Interviewer: What is the target, and what does the binder look like at the outset?

Designer: The target is a bacterial YlxR family protein, possibly one domain of a longer chain.

Target sequence: MLENYKKIERLCIVCRKKKSKGDLIRITRTPDGLVKIDLFKKLPGRGAYICSTIDCISKLKREDSLAYALKTKINREQFAEIKRELESLLERGDVKGESL

The binder is a 93-residue helical minibinder.

Starting binder sequence: HYHYLIDYVQRTSNEENMRQLDYIEDAVEAVEGHPELTVDDVAEVMRLNGASDEMVANFRRFAEQNRHLSAVKALDAFDEMMHALVWLKLQAQ

Predicted starting complex, target first:
Amino acid sequence: MLENYKKIERLCIVCRKKKSKGDLIRITRTPDGLVKIDLFKKLPGRGAYICSTIDCISKLKREDSLAYALKTKINREQFAEIKRELESLLERGDVKGESL
Amino acid sequence: HYHYLIDYVQRTSNEENMRQLDYIEDAVEAVEGHPELTVDDVAEVMRLNGASDEMVANFRRFAEQNRHLSAVKALDAFDEMMHALVWLKLQAQ
Repeated sequence: MLENYKKIERLCIVCRKKKSKGDLIRITRTPDGLVKIDLFKKLPGRGAYICSTIDCISKLKREDSLAYALKTKINREQFAEIKRELESLLERGDVKGESL
Repeated sequence: HYHYLIDYVQRTSNEENMRQLDYIEDAVEAVEGHPELTVDDVAEVMRLNGASDEMVANFRRFAEQNRHLSAVKALDAFDEMMHALVWLKLQAQ
């Protein structure tokens, strides 16, 4: 019964498909209230996950997706910066946060 | 109120603290929307998702101190507390 509660996947906040955490970008609200892209999954705080694709990133909404998932308000300037940073990561191919 | 959690975080390595936070996050996700689960059920879900025996004991004590919350809500609050304590430790370095 309880084995169904083992969780190794997360829901993308845009497309709502389940994917392994390694295939998603984590966006973290740190306990001091800042919202940051958490490529190495090293920041304490509440996390939201999004596919590393232009389709999902382009459709990301401030309130219905990101703010809802992080249970916090996100102003337009914070959101614009997060979105620019996600788009920049896609252009560079740095979406997985490897350190090999 | 929560000195045992502070003591745990301070004596535990940063790497282990981060691993346990990841496991608690998995457990929070797994139990969301299931208000019928008991503290025993939630503790077992935590173990299933990798939480150590000591972390589960910490959760049980936290839940006892917060009996007004359902077990699922207690885990969510516990997760938030643990993330805050680990954050504070990291900032002090």

Nobody has collected binding data here: the structures and the effects of every mutation alike are computed by a structure prediction model, not measured.

Interviewer: How does the starting design sit?

Designer: In the model, three binder helices do most of the work. Helix 2 sets Asp22, Glu25 and Asp26 against the target's Lys21, Arg10 and Arg26, while its Met18 and Leu21 rest on the target's Pro44. Helix 3 covers the target's Leu2 and Tyr5 with Glu44, Val45 and Leu48, and Asn49 hydrogen-bonds to the backbone there. Helix 5 pairs Asp76 and Glu80 with the target's Arg46 and Arg29, and lays His83, Val86, Trp87 and Leu90 around Pro44.

Interviewer: Take Glu80Arg first. What does the glutamate do?

Designer: Glu80, on helix 5, forms a salt bridge with the target's Arg29. With arginine there, the mutant ranks far lower than the starting design, which remains the working design. The model finds no reliable placement for Arg80, so its contacts can't be read. A likely reason is charge: a favorable pairing becomes positive facing positive.

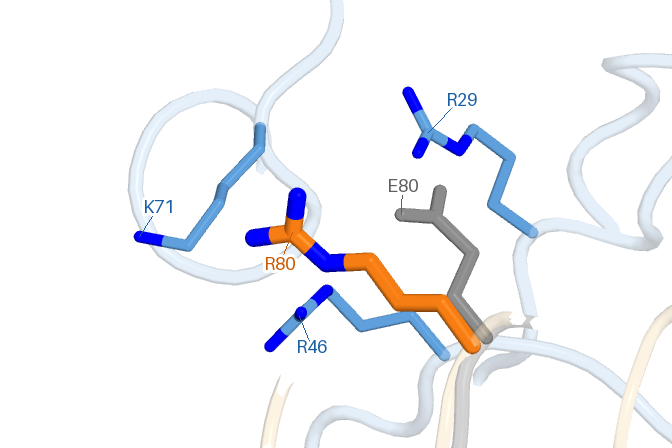
Close-up of Glu80Arg, with the old side chain gray, the new one orange, and the target's Arg29, Arg46 and Lys71 blue. In every panel, a dashed line is a polar contact in that particular model; the text counts only contacts that most of the models share.

Interviewer: Next is Trp87Val, further along the same helix.

Designer: Trp87 covers a broad patch of the target: Thr30, Pro31, Asp32 and Pro44. Predicted affinity is far lower with valine, and the working design stands. Val87 has no trustworthy position in the model. Valine is much smaller and lacks the aromatic ring, so it probably can't cover the same patch.

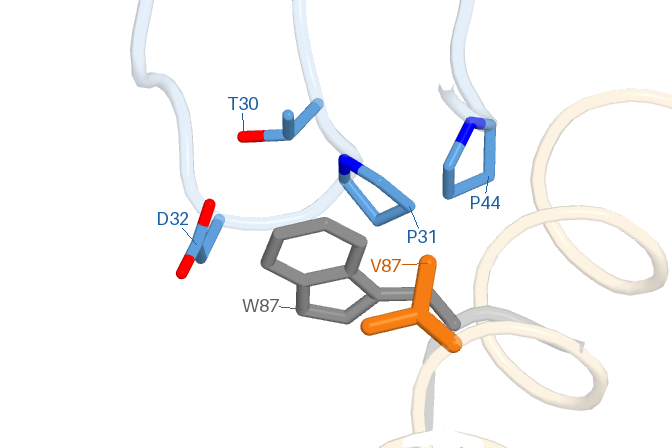
Close-up of Trp87Val beside the target's Thr30, Pro31, Asp32 and Pro44.

Interviewer: And Asn49Met, on helix 3?

Designer: Asn49 hydrogen-bonds through its side chain to the backbone of the target's Tyr5 and Lys7, and lies against Lys6. The mutant scores about level with the working design, which is kept. Met49 rests on Tyr5 instead. Elsewhere, Glu80 gains a salt bridge with Arg46, while Leu21 loses Pro44, and Ala30 and His34 lose Tyr5. Perhaps the new greasy contact offsets the lost hydrogen bonds.

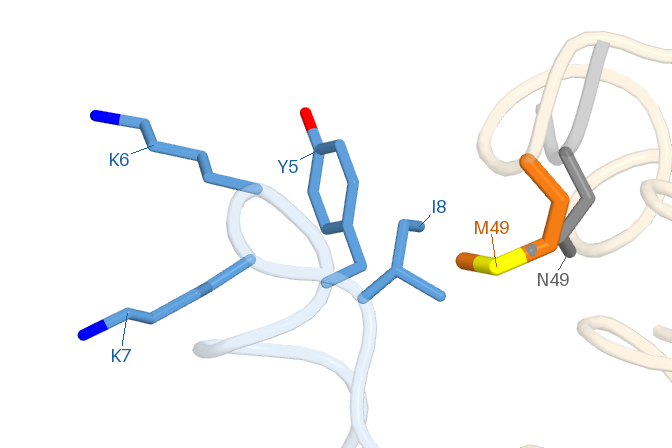
Close-up of Asn49Met near the target's Tyr5, Lys6, Lys7 and Ile8.

Interviewer: The next mutant combines Ala30Phe, Leu48Phe and Glu80Leu. What is at stake?

Designer: Ala30 touches the target's Tyr5, Leu48 covers Leu2, and Glu80 holds its salt bridge with Arg29. The triple mutant is far inferior by the score, so the working design doesn't change. None of the three new side chains is placed with confidence. Losing the charge at 80 may contribute, but the mutations come together and the blame can't be divided.

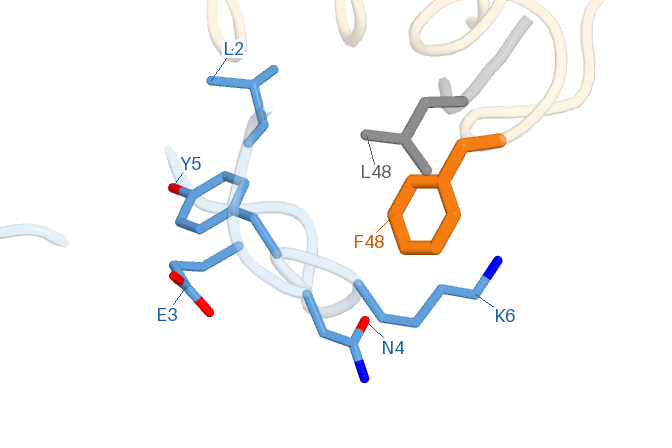
Close-up of Leu48Phe near the target's Leu2, Glu3, Asn4, Tyr5 and Lys6.

Interviewer: Then helix 2 takes Leu21Tyr, Glu25Ser and Asp26Glu at once.

Designer: Leu21 sits on Pro44. Glu25 bridges to the target's Arg10 and Arg26 and hydrogen-bonds to Tyr49, and Asp26 pairs with Arg10 and Lys21. This mutant also ranks far lower, and the working design stays put. The model gives no dependable pose for the new residues. Serine removes a negative charge facing two arginines, a plausible part of the loss, though nothing isolates it.

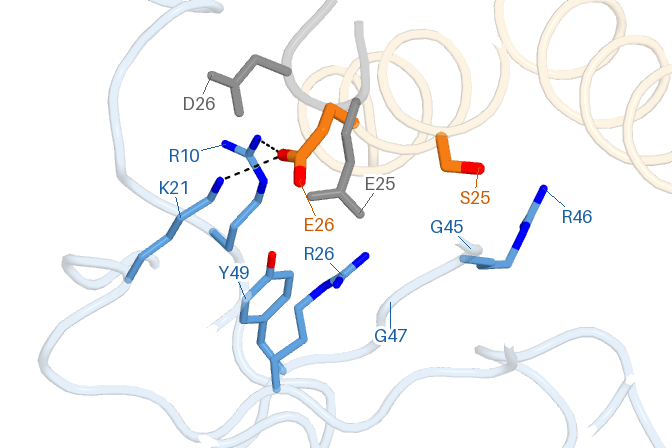
Close-up of Glu25Ser and Asp26Glu among the target's Arg10, Lys21, Arg26, Gly45, Arg46, Gly47 and Tyr49.

Interviewer: Val45Ile looks like a small step. What does it change?

Designer: Val45, on helix 3, packs against the target's Tyr5. Predicted affinity is essentially unchanged, and the mutation isn't carried forward. Ile45 keeps Tyr5 and also reaches Leu2. The two side chains are similarly greasy and close in size, which fits so small an effect.

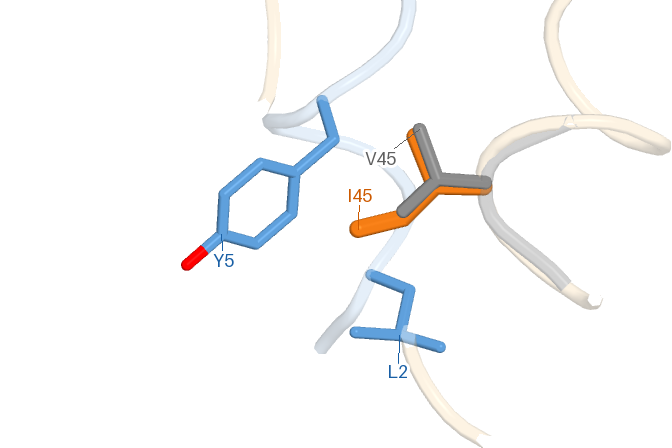
Close-up of Val45Ile beside the target's Leu2 and Tyr5.

Interviewer: What about Asp76Trp, back on helix 5?

Designer: Asp76 forms a salt bridge with the target's Arg46. The tryptophan mutant ranks lower, and the working design is retained. Trp76 has no clear placement. Tryptophan is neutral, so it can't replace the charge pairing, which probably explains at least some of the drop.

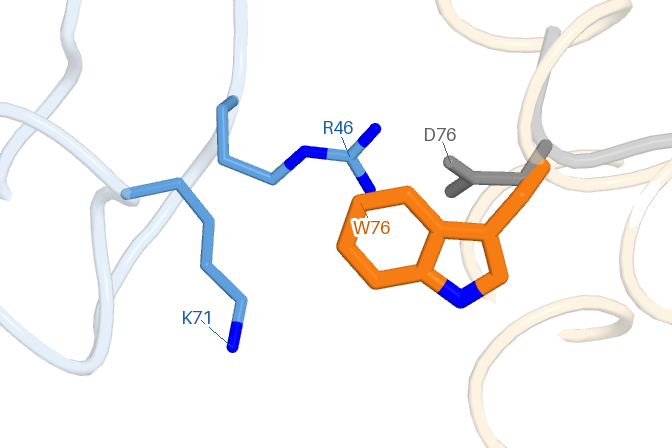
Close-up of Asp76Trp near the target's Arg46 and Lys71.

Interviewer: Now Glu25Ile, Asn49Tyr and Trp87Lys arrive together.

Designer: They replace the acid facing Arg10 and Arg26, the side chain bonded to the backbone of Tyr5 and Lys7, and the tryptophan spread over Thr30, Pro31, Asp32 and Pro44. By the score, the mutant is far inferior, and the working design survives. All three replacements lack a confident position. Lysine has no aromatic surface to offer at 87, and position 87 already looks sensitive, but the shares of the three mutations stay unknown.

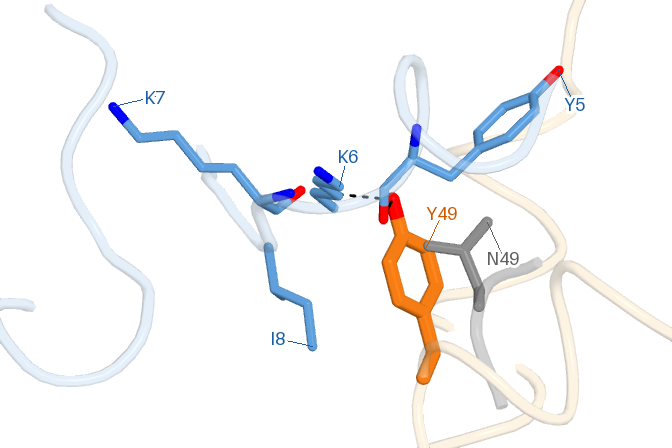
Close-up of Asn49Tyr near the target's Tyr5, Lys6, Lys7 and Ile8.

Interviewer: Another triple: Asp22Glu, Glu25Arg and Asn49Lys.

Designer: Asp22 pairs with the target's Lys21, Glu25 with Arg10 and Arg26, and Asn49 bonds to the backbone at Tyr5 and Lys7. Predicted affinity falls far below that of the working design, which is kept. The model can't settle the new side chains. Two of the mutations bring positive charge to a strongly positive surface, so repulsion is a reasonable suspect, without singling out either one.

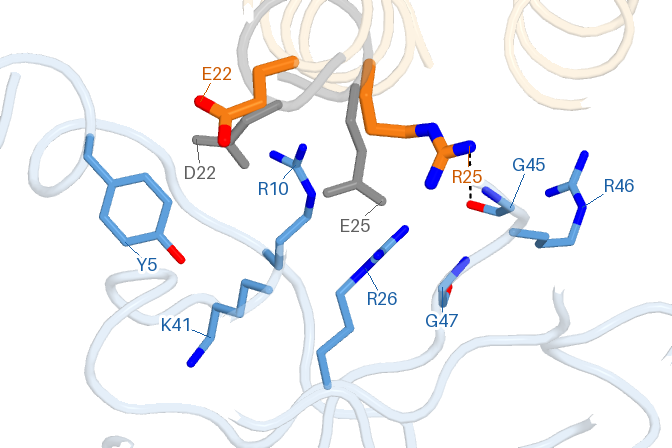
Close-up of Asp22Glu and Glu25Arg among the target's Tyr5, Arg10, Arg26, Lys41, Gly45, Arg46 and Gly47.

Interviewer: His83Asn comes next. What does the histidine touch?

Designer: His83, on helix 5, lies against the target's Pro44 and Gly45, and its side chain hydrogen-bonds to Gly45's backbone. With asparagine the mutant ranks higher, and it becomes the working design. Asn83 makes the same contacts, while Glu80 loses its salt bridge with Arg29 in this model. The listed contacts don't explain the gain.

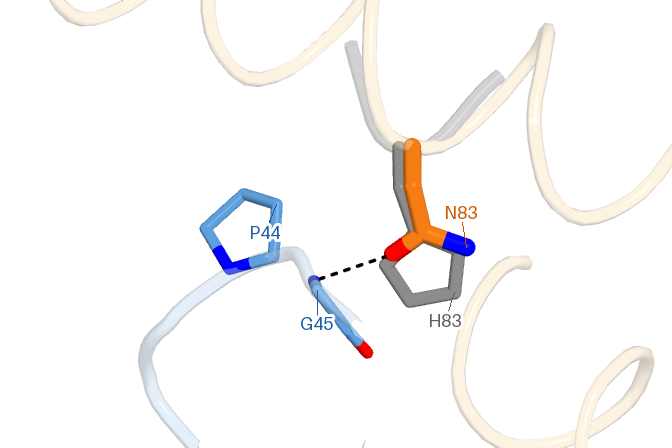
Close-up of His83Asn beside the target's Pro44 and Gly45.

Interviewer: With Asn83 in place, what happens with Met18Tyr?

Designer: Met18, on helix 2, packs against the target's Lys42, Leu43 and Pro44. Tyrosine makes the mutant inferior by the score, so methionine stays in the working design. Tyr18 keeps only Lys42. The lost greasy contact with Leu43 and Pro44 is the likely cost.

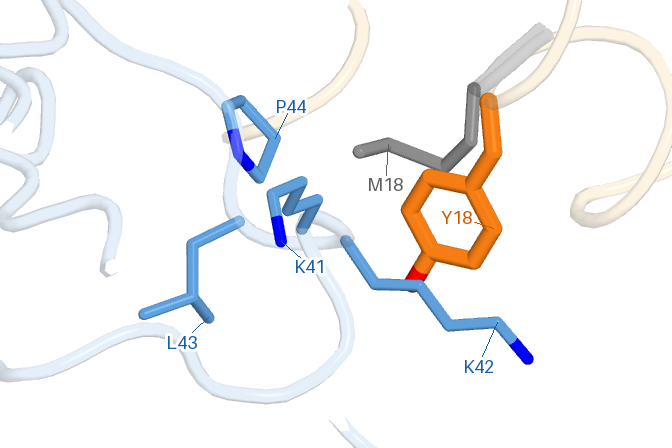
Close-up of Met18Tyr near the target's Lys41, Lys42, Leu43 and Pro44.

Interviewer: Asp26Tyr gives up an acid on a basic surface. How does that fare?

Designer: Asp26 has salt bridges with the target's Arg10 and Lys21. Even so, predicted affinity is higher with tyrosine, and this mutant is the new working design. Tyr26 spreads over Lys7, Ile8 and Arg10. Nearby, Asp22 and Glu25 remain acidic: Asp22 gains a salt bridge with Arg10, as does Glu29, and Glu25's side chain bonds to Gly47's backbone. The aromatic ring's broader contact may outweigh the lost charge.

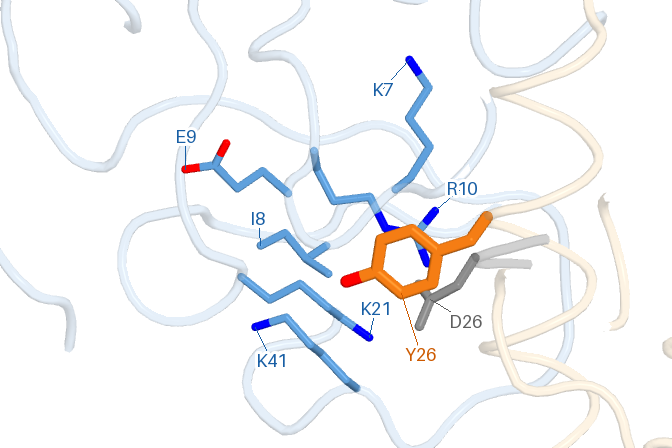
Close-up of Asp26Tyr among the target's Lys7, Ile8, Glu9, Arg10, Lys21 and Lys41.

Interviewer: Does Tyr23Arg matter, on the same helix?

Designer: Tyr23 has no steady contact with the target. The mutant scores on a par with the working design, which goes on unaltered. Arg23 has no steady contact either, consistent with a position that contributes little directly.

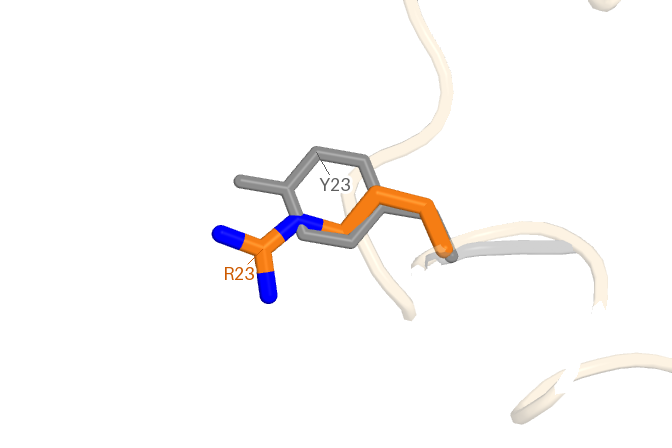
Close-up of Tyr23Arg, with no target residue close enough to be drawn.

Interviewer: Glu80Asp returns to position 80, this time keeping the charge.

Designer: In the working design, Glu80 pairs with the target's Arg29. Aspartate leaves the ranking about where it is, and glutamate is retained. Asp80 pairs with Arg46 instead. Either acid can evidently find an arginine here, which may be why the swap is tolerated.

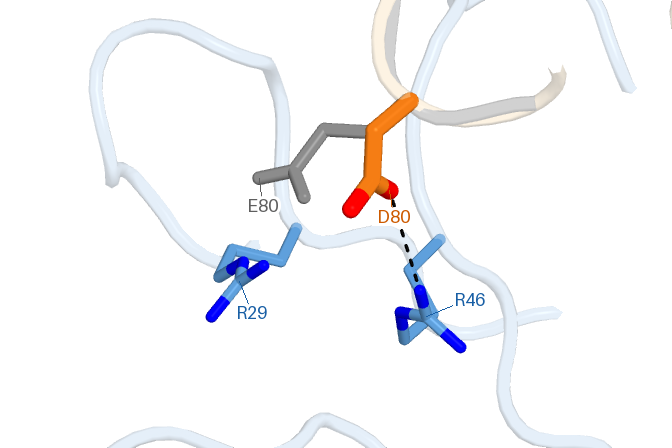
Close-up of Glu80Asp near the target's Arg29 and Arg46.

Interviewer: And Val86Tyr, facing the proline?

Designer: Val86 packs against the target's Pro44. The tyrosine mutant ranks lower, and valine stays in the working design. Tyr86 still touches Pro44, but Met18 loses Leu43 and Pro44, and Leu21 loses Pro44. The bulkier side chain probably disturbs its neighbors' packing.

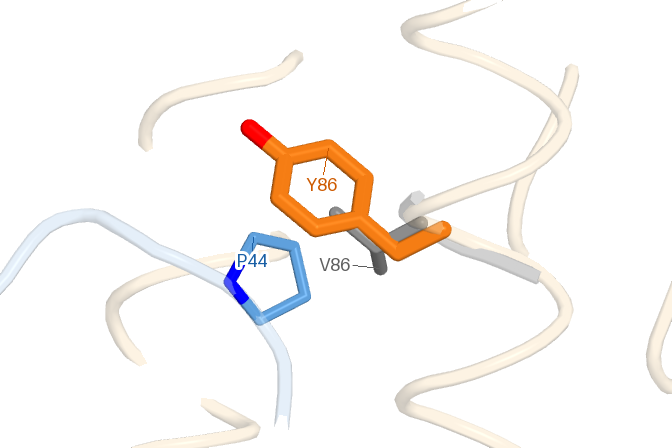
Close-up of Val86Tyr beside the target's Pro44.

Interviewer: Now Tyr23Arg reappears, joined by Glu36Asp and Asp79Phe.

Designer: Tyr23 touches nothing steadily, Glu36 only grazes the target's Tyr5, and Asp79 only grazes Arg46. Together the three mutations make a mutant that is superior by the score, and it replaces the working design. Arg23 and Asp36 have no steady contacts, Phe79 packs against Arg46, and Asp22's backbone hydrogen-bonds to Arg10. Phe79's added surface is a plausible source of the gain, but it is never tested alone.

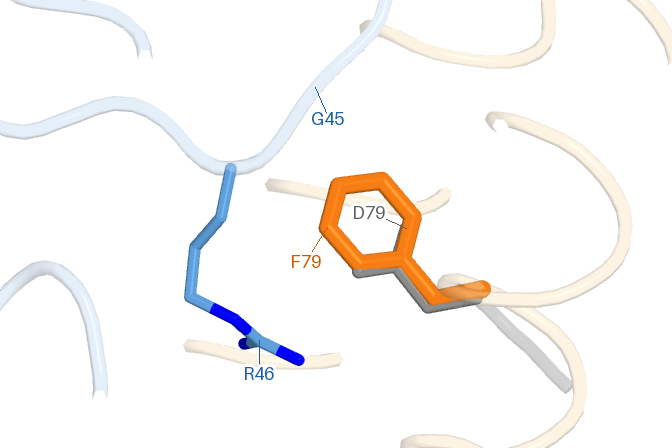
Close-up of Asp79Phe near the target's Gly45 and Arg46.

Interviewer: So which design ends up on top?

Designer: This last one, carrying His83Asn, Asp26Tyr, Tyr23Arg, Glu36Asp and Asp79Phe. It ranks far higher than the starting design, and its interface is modelled with confidence.

Final binder sequence: HYHYLIDYVQRTSNEENMRQLDRIEYAVEAVEGHPDLTVDDVAEVMRLNGASDEMVANFRRFAEQNRHLSAVKALDAFFEMMNALVWLKLQAQ

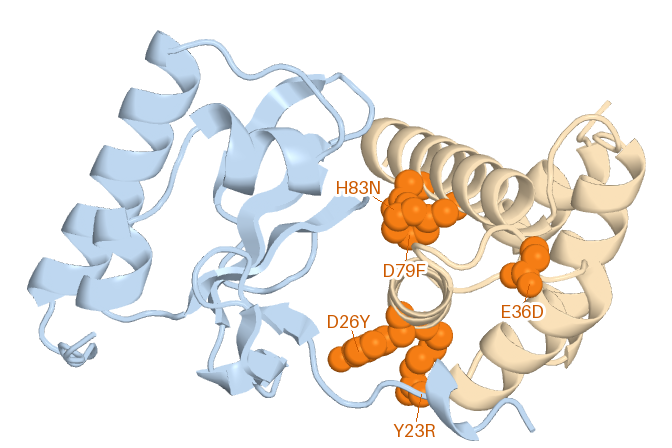
The whole final complex, with the target pale blue, the binder pale orange, and the side chains that differ from the start shown as orange spheres.

Interviewer: What does this target want from a binder?

Designer: The predictions favor acids facing its arginines and lysines. Position 80 is the clearest case: glutamate and aspartate rank alike, while arginine is far worse. Asp76 also looks worth keeping, at least over tryptophan. Glu25 probably belongs in this group, but it changes only in combinations.

An acid isn't best everywhere, though. At 26, a tyrosine lying across Lys7, Ile8 and Arg10 beats aspartate, with acids still close by. Phe79 against Arg46 may help similarly, with the doubt that it comes in a group.

Around Pro44, the predictions favor a broad aromatic at 87, the greasy, flexible methionine at 18, compact valine at 86 and asparagine at 83. Tyrosine is worse at both 18 and 86, so more bulk isn't automatically better.

Near Leu2 and Tyr5, position 45 accepts valine or isoleucine, and 49 accepts asparagine or methionine. What to avoid, above all, is positive charge facing the target's arginines and a small side chain in place of Trp87.